Client: The target is the DUF2218 domain-containing protein from Sedimenticola thiotaurini.

Target sequence: MMTVTHIATGTGDIYLKKLCHYFARQVPATYSGTKARIEFPFAPCYIDIDQRQMKISIETDNQDALTEAENRLTEQLARLTQQDASTIRWVRSEPL

Starting minibinder: SYRELLRRIERLGDNPEARRAYVEEADDDFDLLGDELRELRRSGRGRSRSGMTRREIDHMLDMLIEDMEEVADDPELRASFKDEVRELRQ

The predicted pose of the binder on its target:
């Protein structure tokens, strides 16, 4: 199962760094340029940015872990963007 | 200076890996957000070169202060750190 969110923002470079630093307190997290990877124990989380948006994706067969990761990321994204958590939407799909 | 405060936070012994990560974040934030604030003051624009408003920069600094409490439970260090952030905002 894969989950993806897209956050419309022009400050994705700052958000990418803040997310990595926050999660680096507990798990390995690295970033370079417009890309980042957060090493959750159950699966890597990928962040990709451009000038208009930030994309965050996770793929795992562990559905409970996927839900927990979505919730933790949503909480921090809501903090960063000052948006209501309900405006952050994850789209789940099965990879081909 | 804020670097001296960050070294004191890092030396607190409860969770050194989390403290090191926080100190790296705080050091990056002082450099980046300080530069963004100086740019906003100099240019007179409502947004920095990265696209941040003053309010958004202030929010990022507030988050940093909030997170300091999670990594270091020391009221004197917290007060000193808030003073450093206040200086940066001026």
């Amino acid at each position: 199962m894969m989950t993806v969110t897209h956050i419309a923002t022009g400050t994705g470079d700052i958000y990418l760094k803040k997310l990595c630093h926050y999660f680096a307190r507990q798990v390995p997290a690295t970033y370079s340029g417009t890309k980042a990877r957060i090493e959750f124990p159950f699966a890597p989380c990928y962040i990709d940015i451009d000038q208009r948006q930030m994309k965050i994706s996770i793929e795992t067969d562990n559905q409970d872990a996927l839900t927990e990761a979505e919730n933790r990321l949503t909480e921090q994204l809501a903090r960063l963007t000052q948006q209501d958590a309900s405006t952050i939407r994850w789209v789940r799909s099965e990879p081909l | 200076s804020y670097r001296e405060l960050l070294r004191r936070i890092e030396r607190l012994g409860d969770n050194p890996e989390a403290r090191r990560a926080y100190v790296e974040e705080a050091d990056d934030d002082f450099d980046l957000l300080g530069d963004e604030l100086r740019e906003l003051r100099r240019s007179g624009r409502g947004r920095s070169r990265s696209g941040m408003t003053r309010r958004e920069i202030d929010h990022m600094l507030d988050m940093l202060i909030e997170d300091m409490e999670e990594v270091a439970d020391d009221p004197e260090l917290r007060a000193s750190f808030k003073d450093e952030v206040r200086e940066l905002r001026q």

Consultant: All structures and binding outcomes here are computed predictions, not measurements.

Client: Is the E24N/M63F variant a stronger or weaker binder than the starting template?

Consultant: Much weaker, as predicted. In the template, M63 rests against target R79 and L80, while E24 grazes target H21. The variant has no reliable placement, so neither change can be singled out.

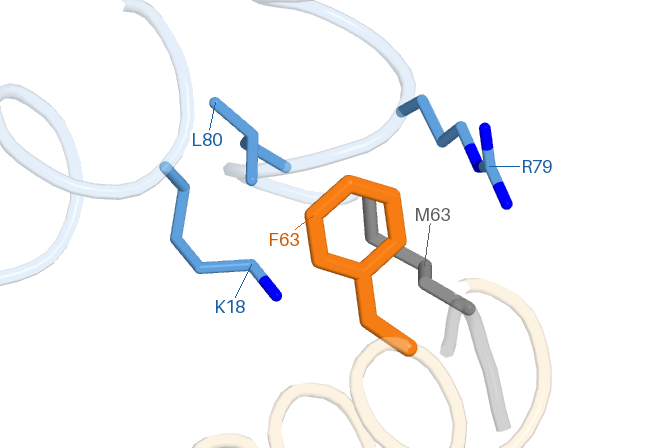
M63F beside target K18, R79 and L80, with the old side chain gray, the new one orange and target residues blue. Each close-up shows one of several predicted models, with close polar atoms joined by dashes; the description keeps to bonds found in a majority of the models.

Client: Does E17R hurt binding?

Consultant: No, it is predicted to help. On binder helix 2, E17 has no lasting contact, whereas arginine lies against target R25 and Q26, probably thanks to its longer reach. Binder M63 also gains a backbone hydrogen bond with target R79. This becomes the template.

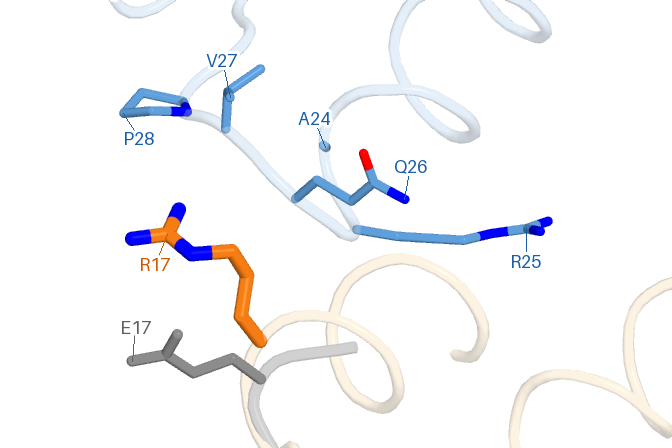
E17R beside target A24, R25, Q26, V27 and P28.

Client: Explain briefly how M52L/R86E changes binding.

Consultant: It boosts predicted binding, and both changes stay. In a binder loop, leucine keeps methionine's hydrophobic contact with target I14 and adds T11, while binder M60 trades target K18 for I14. Position 86, on helix 4, stays out of contact, though its charge reversal could contribute.

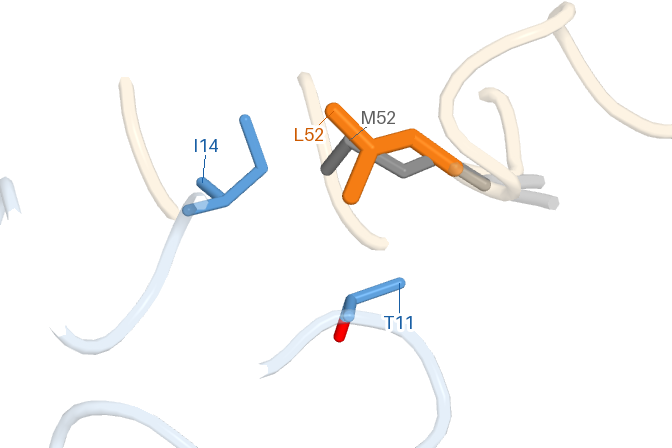
M52L beside target T11 and I14.

Client: With E25N, is binding tightened or loosened?

Consultant: Loosened, in the model, so the template stands. Binder E25, on helix 2, forms salt bridges with target K18 and R25. Neutral asparagine still touches target H21 and bonds to its backbone, but that apparently cannot replace the charge pairing.

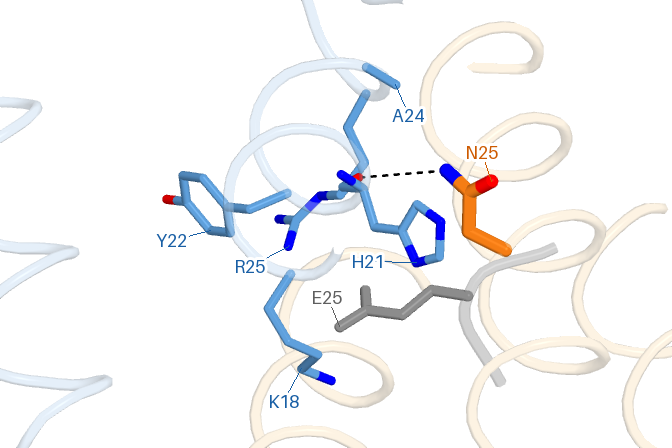
E25N beside target K18, H21, Y22, A24 and R25.

Client: Is E25N/M60H stronger or weaker than the template?

Consultant: Far weaker, by prediction. The E25 salt bridges go again, and on helix 3, histidine exchanges methionine's contact with target I14 for K18, keeping Y15. A polar ring may suit that hydrophobic patch poorly.

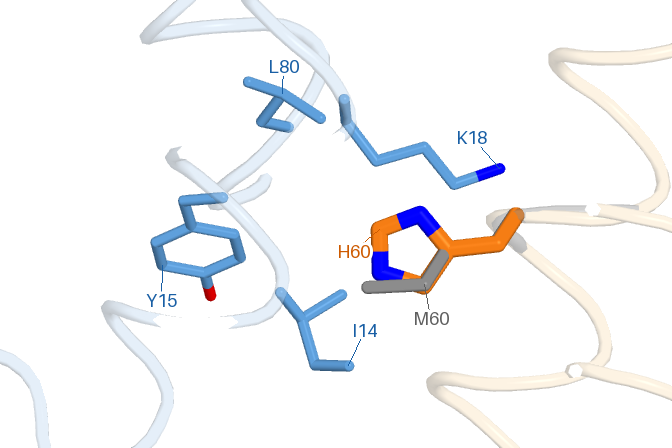
M60H beside target I14, Y15, K18 and L80.

Client: Does L12G/H59N hurt binding?

Consultant: No, predicted binding improves, and both join the template. Loop position 12 has no stable target contact either way. On helix 3, asparagine, like histidine, hydrogen-bonds to the target's R79 backbone and touches Q82. The contacts leave this gain unexplained.

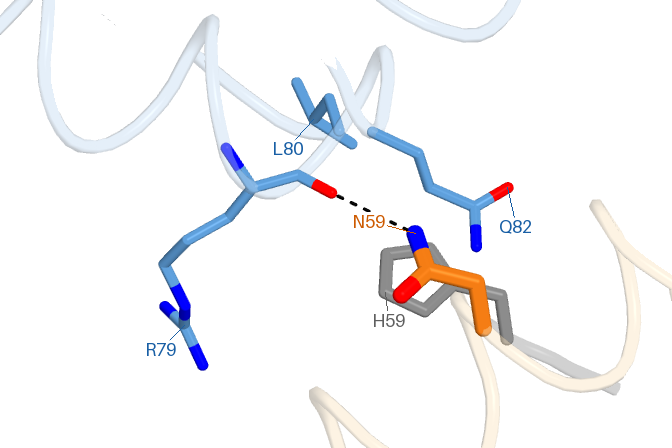
H59N beside target R79, L80 and Q82.

Client: How does E25N/M60H change binding on this new template?

Consultant: It erodes predicted binding, though less sharply than before. The E25 salt bridges vanish, and binder H60 touches target K18 instead of I14 and Y15. New bonds from binder E70 to target Y22 and R25 apparently fail to compensate.

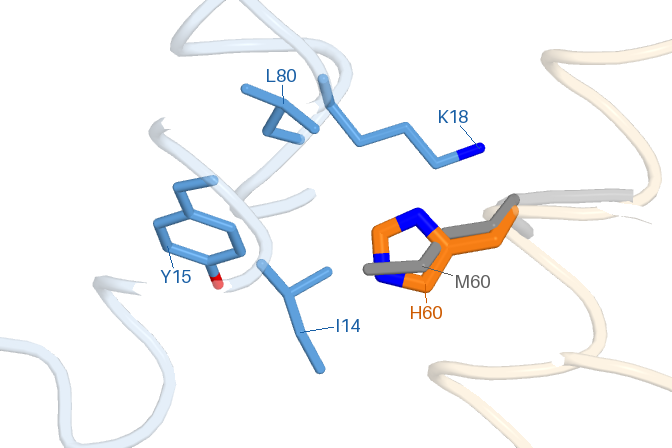
M60H beside target I14, Y15, K18 and L80.

Client: With Y22W/D67N, is binding tightened or loosened?

Consultant: Loosened, the model suggests. On helix 3, D67 forms salt bridges with target R25 and R79; asparagine instead hydrogen-bonds to R25 and touches target Y22. The binder's own Y22 loses its faint contact with target R25 on becoming tryptophan. Lost charge is a plausible cause, but this step doesn't isolate it.

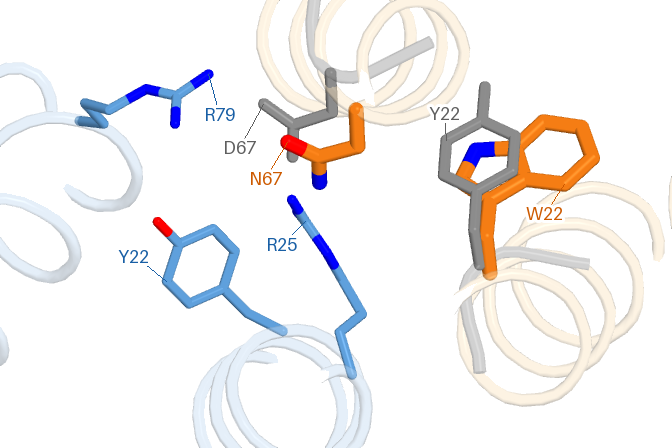
Binder changes D67N and Y22W with target Y22, R25 and R79.

Client: Is R55K/N59S a stronger or weaker binder than the template?

Consultant: Much weaker, in the prediction. Either side chain at helix 3 position 55 only brushes target Q82. Serine keeps the bond to the target's R79 backbone and adds one to Q82, so the contacts don't account for the drop.

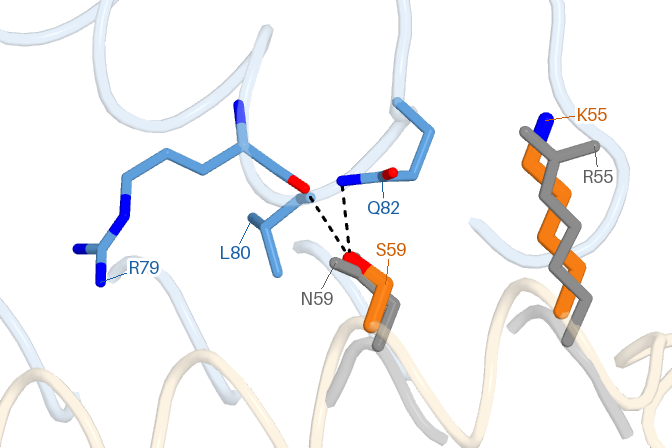
N59S and R55K with target R79, L80 and Q82.

Client: Does N15D/N59L hurt binding?

Consultant: Yes, predicted binding suffers badly, and no dependable complex emerges. In the template, loop residue N15 only skims target R25. Leucine's side chain cannot hydrogen-bond to the target's R79 backbone, but either change could be responsible.

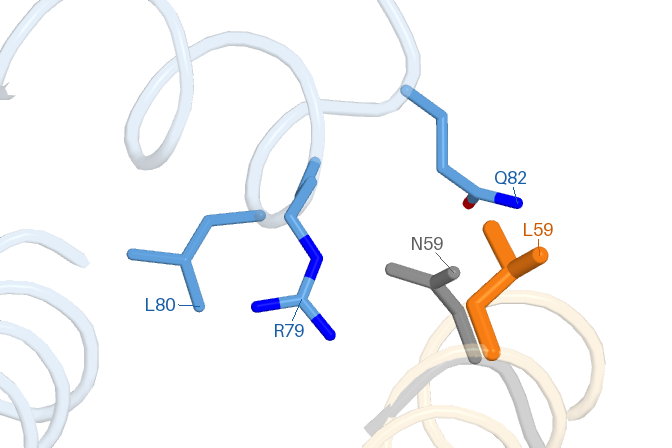
N59L, laid onto the template's pose, beside target R79, L80 and Q82.

Client: Explain briefly what A18Y/G51Y does to binding.

Consultant: It sharply erodes modelled binding. Binder position 18 still touches target R25. In the loop, where glycine grazes target T11, tyrosine contacts T11, D13 and I14 and hydrogen-bonds to D13 and the G10 backbone. However, binder R17 loses target R25 and Q26, perhaps displaced by its bulky new neighbour.

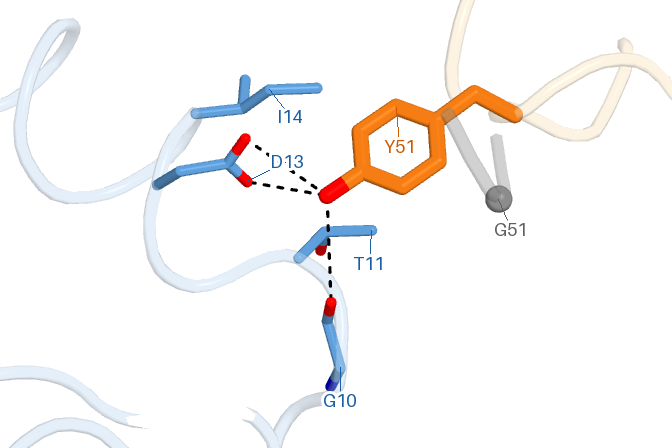
G51Y beside target G10, T11, D13 and I14.

Client: With E25K/D29H, is binding tightened or loosened?

Consultant: Greatly loosened, by prediction, with no trustworthy placement. Both helix 2 acids pair with target K18 in the template, and E25 also with target R25. Removing them and adding a lysine likely turns attraction into repulsion.

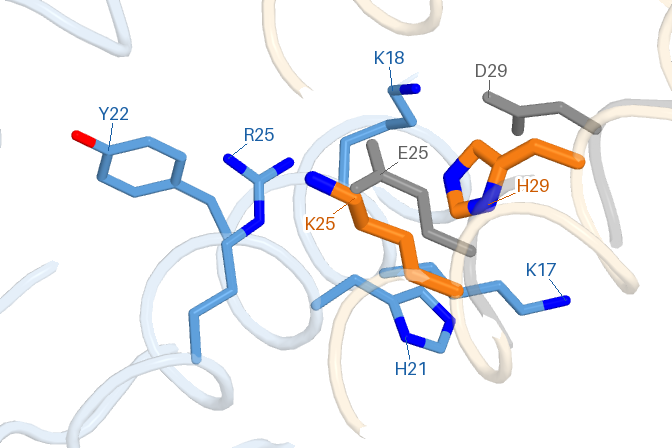
E25K/D29H, laid onto the template's pose, beside target K17, K18, H21, Y22 and R25.

Client: Is A21L/N59I stronger or weaker than the template?

Consultant: Far weaker, as computed. Isoleucine touches target L80 and Q82 but gives up the bond to the R79 backbone. On helix 2, leucine loses alanine's contact with target A24, and binder R17 slips off target R25 and Q26. Crowding and the lost bond may both matter.

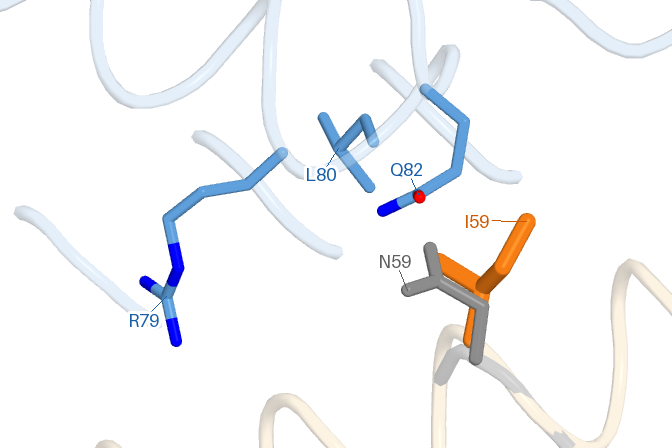
N59I beside target R79, L80 and Q82.

Client: Does A18P/D67S hurt binding?

Consultant: Yes, severely in the model, which finds no convincing arrangement. Proline may distort helix 2 where A18 meets target R25, and serine lacks the charge that pairs D67 with target R25 and R79.

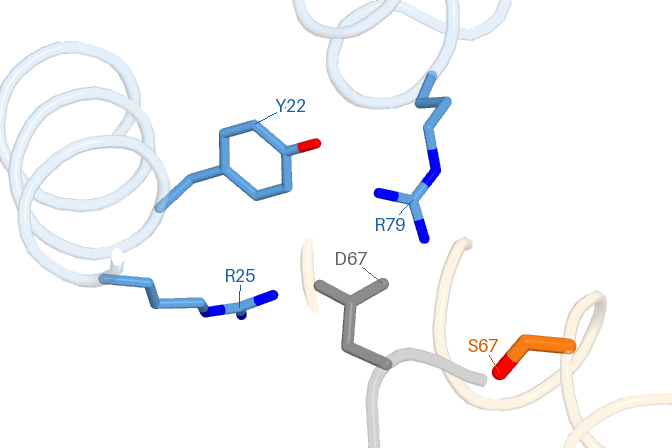
D67S, laid onto the template's pose, beside target Y22, R25 and R79.

Client: How does A21L/D67E change binding?

Consultant: It greatly erodes predicted binding. The longer glutamate keeps the salt bridge to target R25 but loses R79. Leucine scarcely reaches target A24 and R25, where alanine sits closely, and binder R17 and A18 lose their packing too. Preserving charge is apparently not enough in this pair.

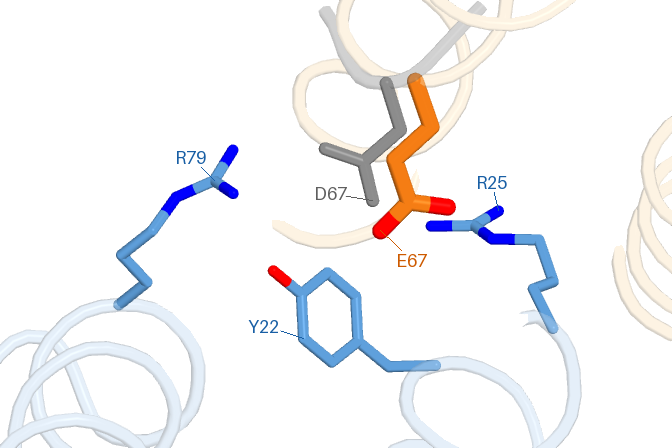
D67E beside target Y22, R25 and R79.

Client: With L33F/E36A, is binding tightened or loosened?

Consultant: Tightened, according to the prediction, and both enter the template. Neither helix 2 position contacts the target consistently, before or after. An effect on the binder's own fold is possible, but the contacts offer no explanation.

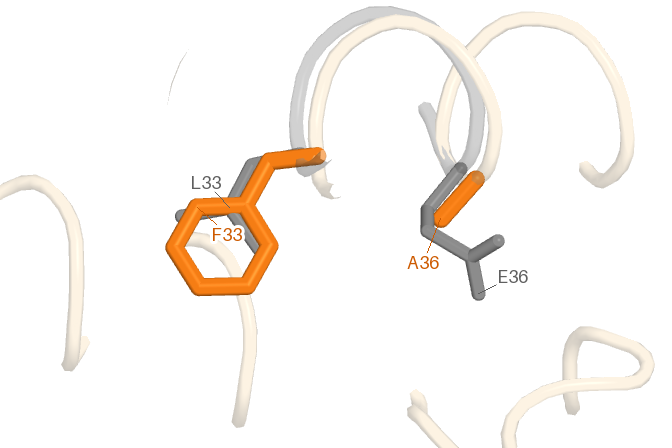
L33F/E36A, with no target residue near enough to draw.

Client: Is N59E a stronger or weaker binder than the template?

Consultant: Much weaker, as modelled. Glutamate still touches target Q82 but loses the bond to the R79 backbone, possibly because it lacks asparagine's side-chain hydrogen donor. That bond may not be everything, since R55K/N59S keeps it and also fares poorly.

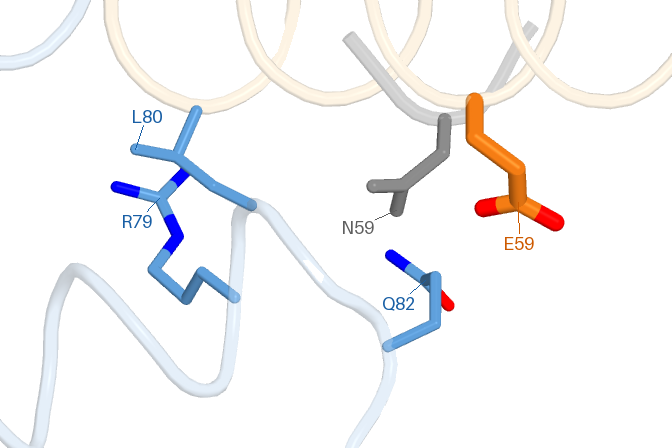
N59E beside target R79, L80 and Q82.

Client: Does N59E/D67Y hurt binding?

Consultant: Yes, predicted binding falls steeply, leaving no credible pose. In the template, N59 holds the target's R79 backbone while D67 pairs with target R79 and R25. Glutamate and a bulky, neutral tyrosine probably disrupt both holds.

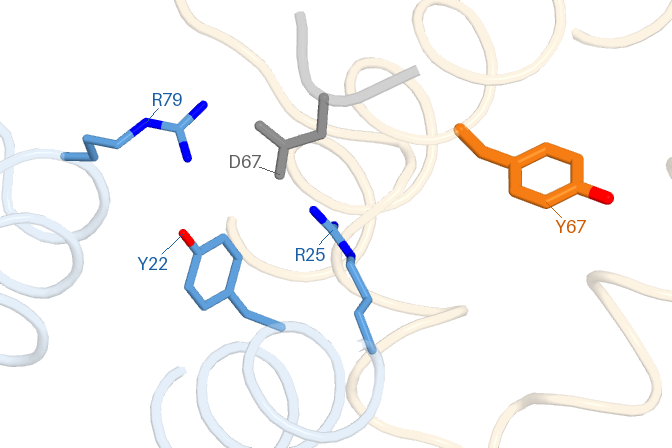
D67Y, laid onto the template's pose, beside target Y22, R25 and R79.

Client: Which design comes out best overall?

Consultant: The one carrying L12G/E17R/L33F/E36A/M52L/H59N/R86E. It is predicted to bind far better than the start, with a confidently modelled interface.

Its sequence: SYRELLRRIERGGDNPRARRAYVEEADDDFDLFGDALRELRRSGRGRSRSGLTRREIDNMLDMLIEDMEEVADDPELRASFKDEVEELRQ

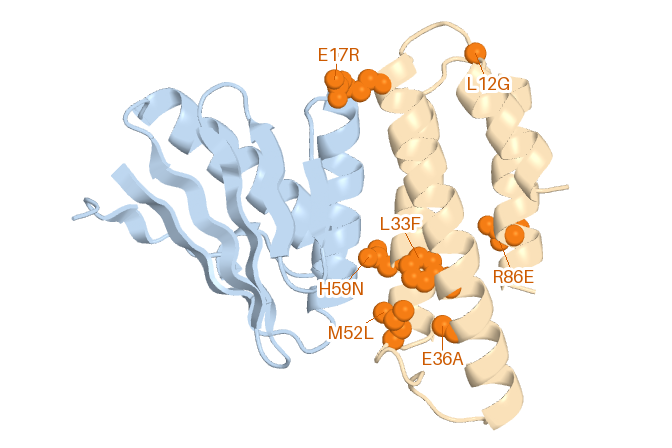
The final complex, with the target pale blue, the binder pale orange and side chains that differ from the start as orange spheres.

Client: What does this target want from a binder?

Consultant: The predictions favor acids on helices 2 and 3 facing the target's basic residues: E25 with target K18 and R25, D29 with target K18, E66 with target R79, and D67 with target R25 and R79. Hydrogen bonds support them, from binder D28 to target H21 and from binder N59 to the target's R79 backbone.

They also favor a long arginine at binder position 17 against target R25 and Q26, with small alanines at 18 and 21 alongside. Hydrophobic side chains complete the interface: binder L32, L52 and M60 meet target I14, M60 also meets target Y15, and M63 lies on target R79 and L80.

Single changes give the clearest support for binder R17, E25 and N59. Paired changes argue, less directly, against replacing D67, enlarging the alanines, or putting rings at binder positions 60 and 63. Avoid trading these established interactions for extra contacts elsewhere, which repeatedly fail to rescue predicted binding.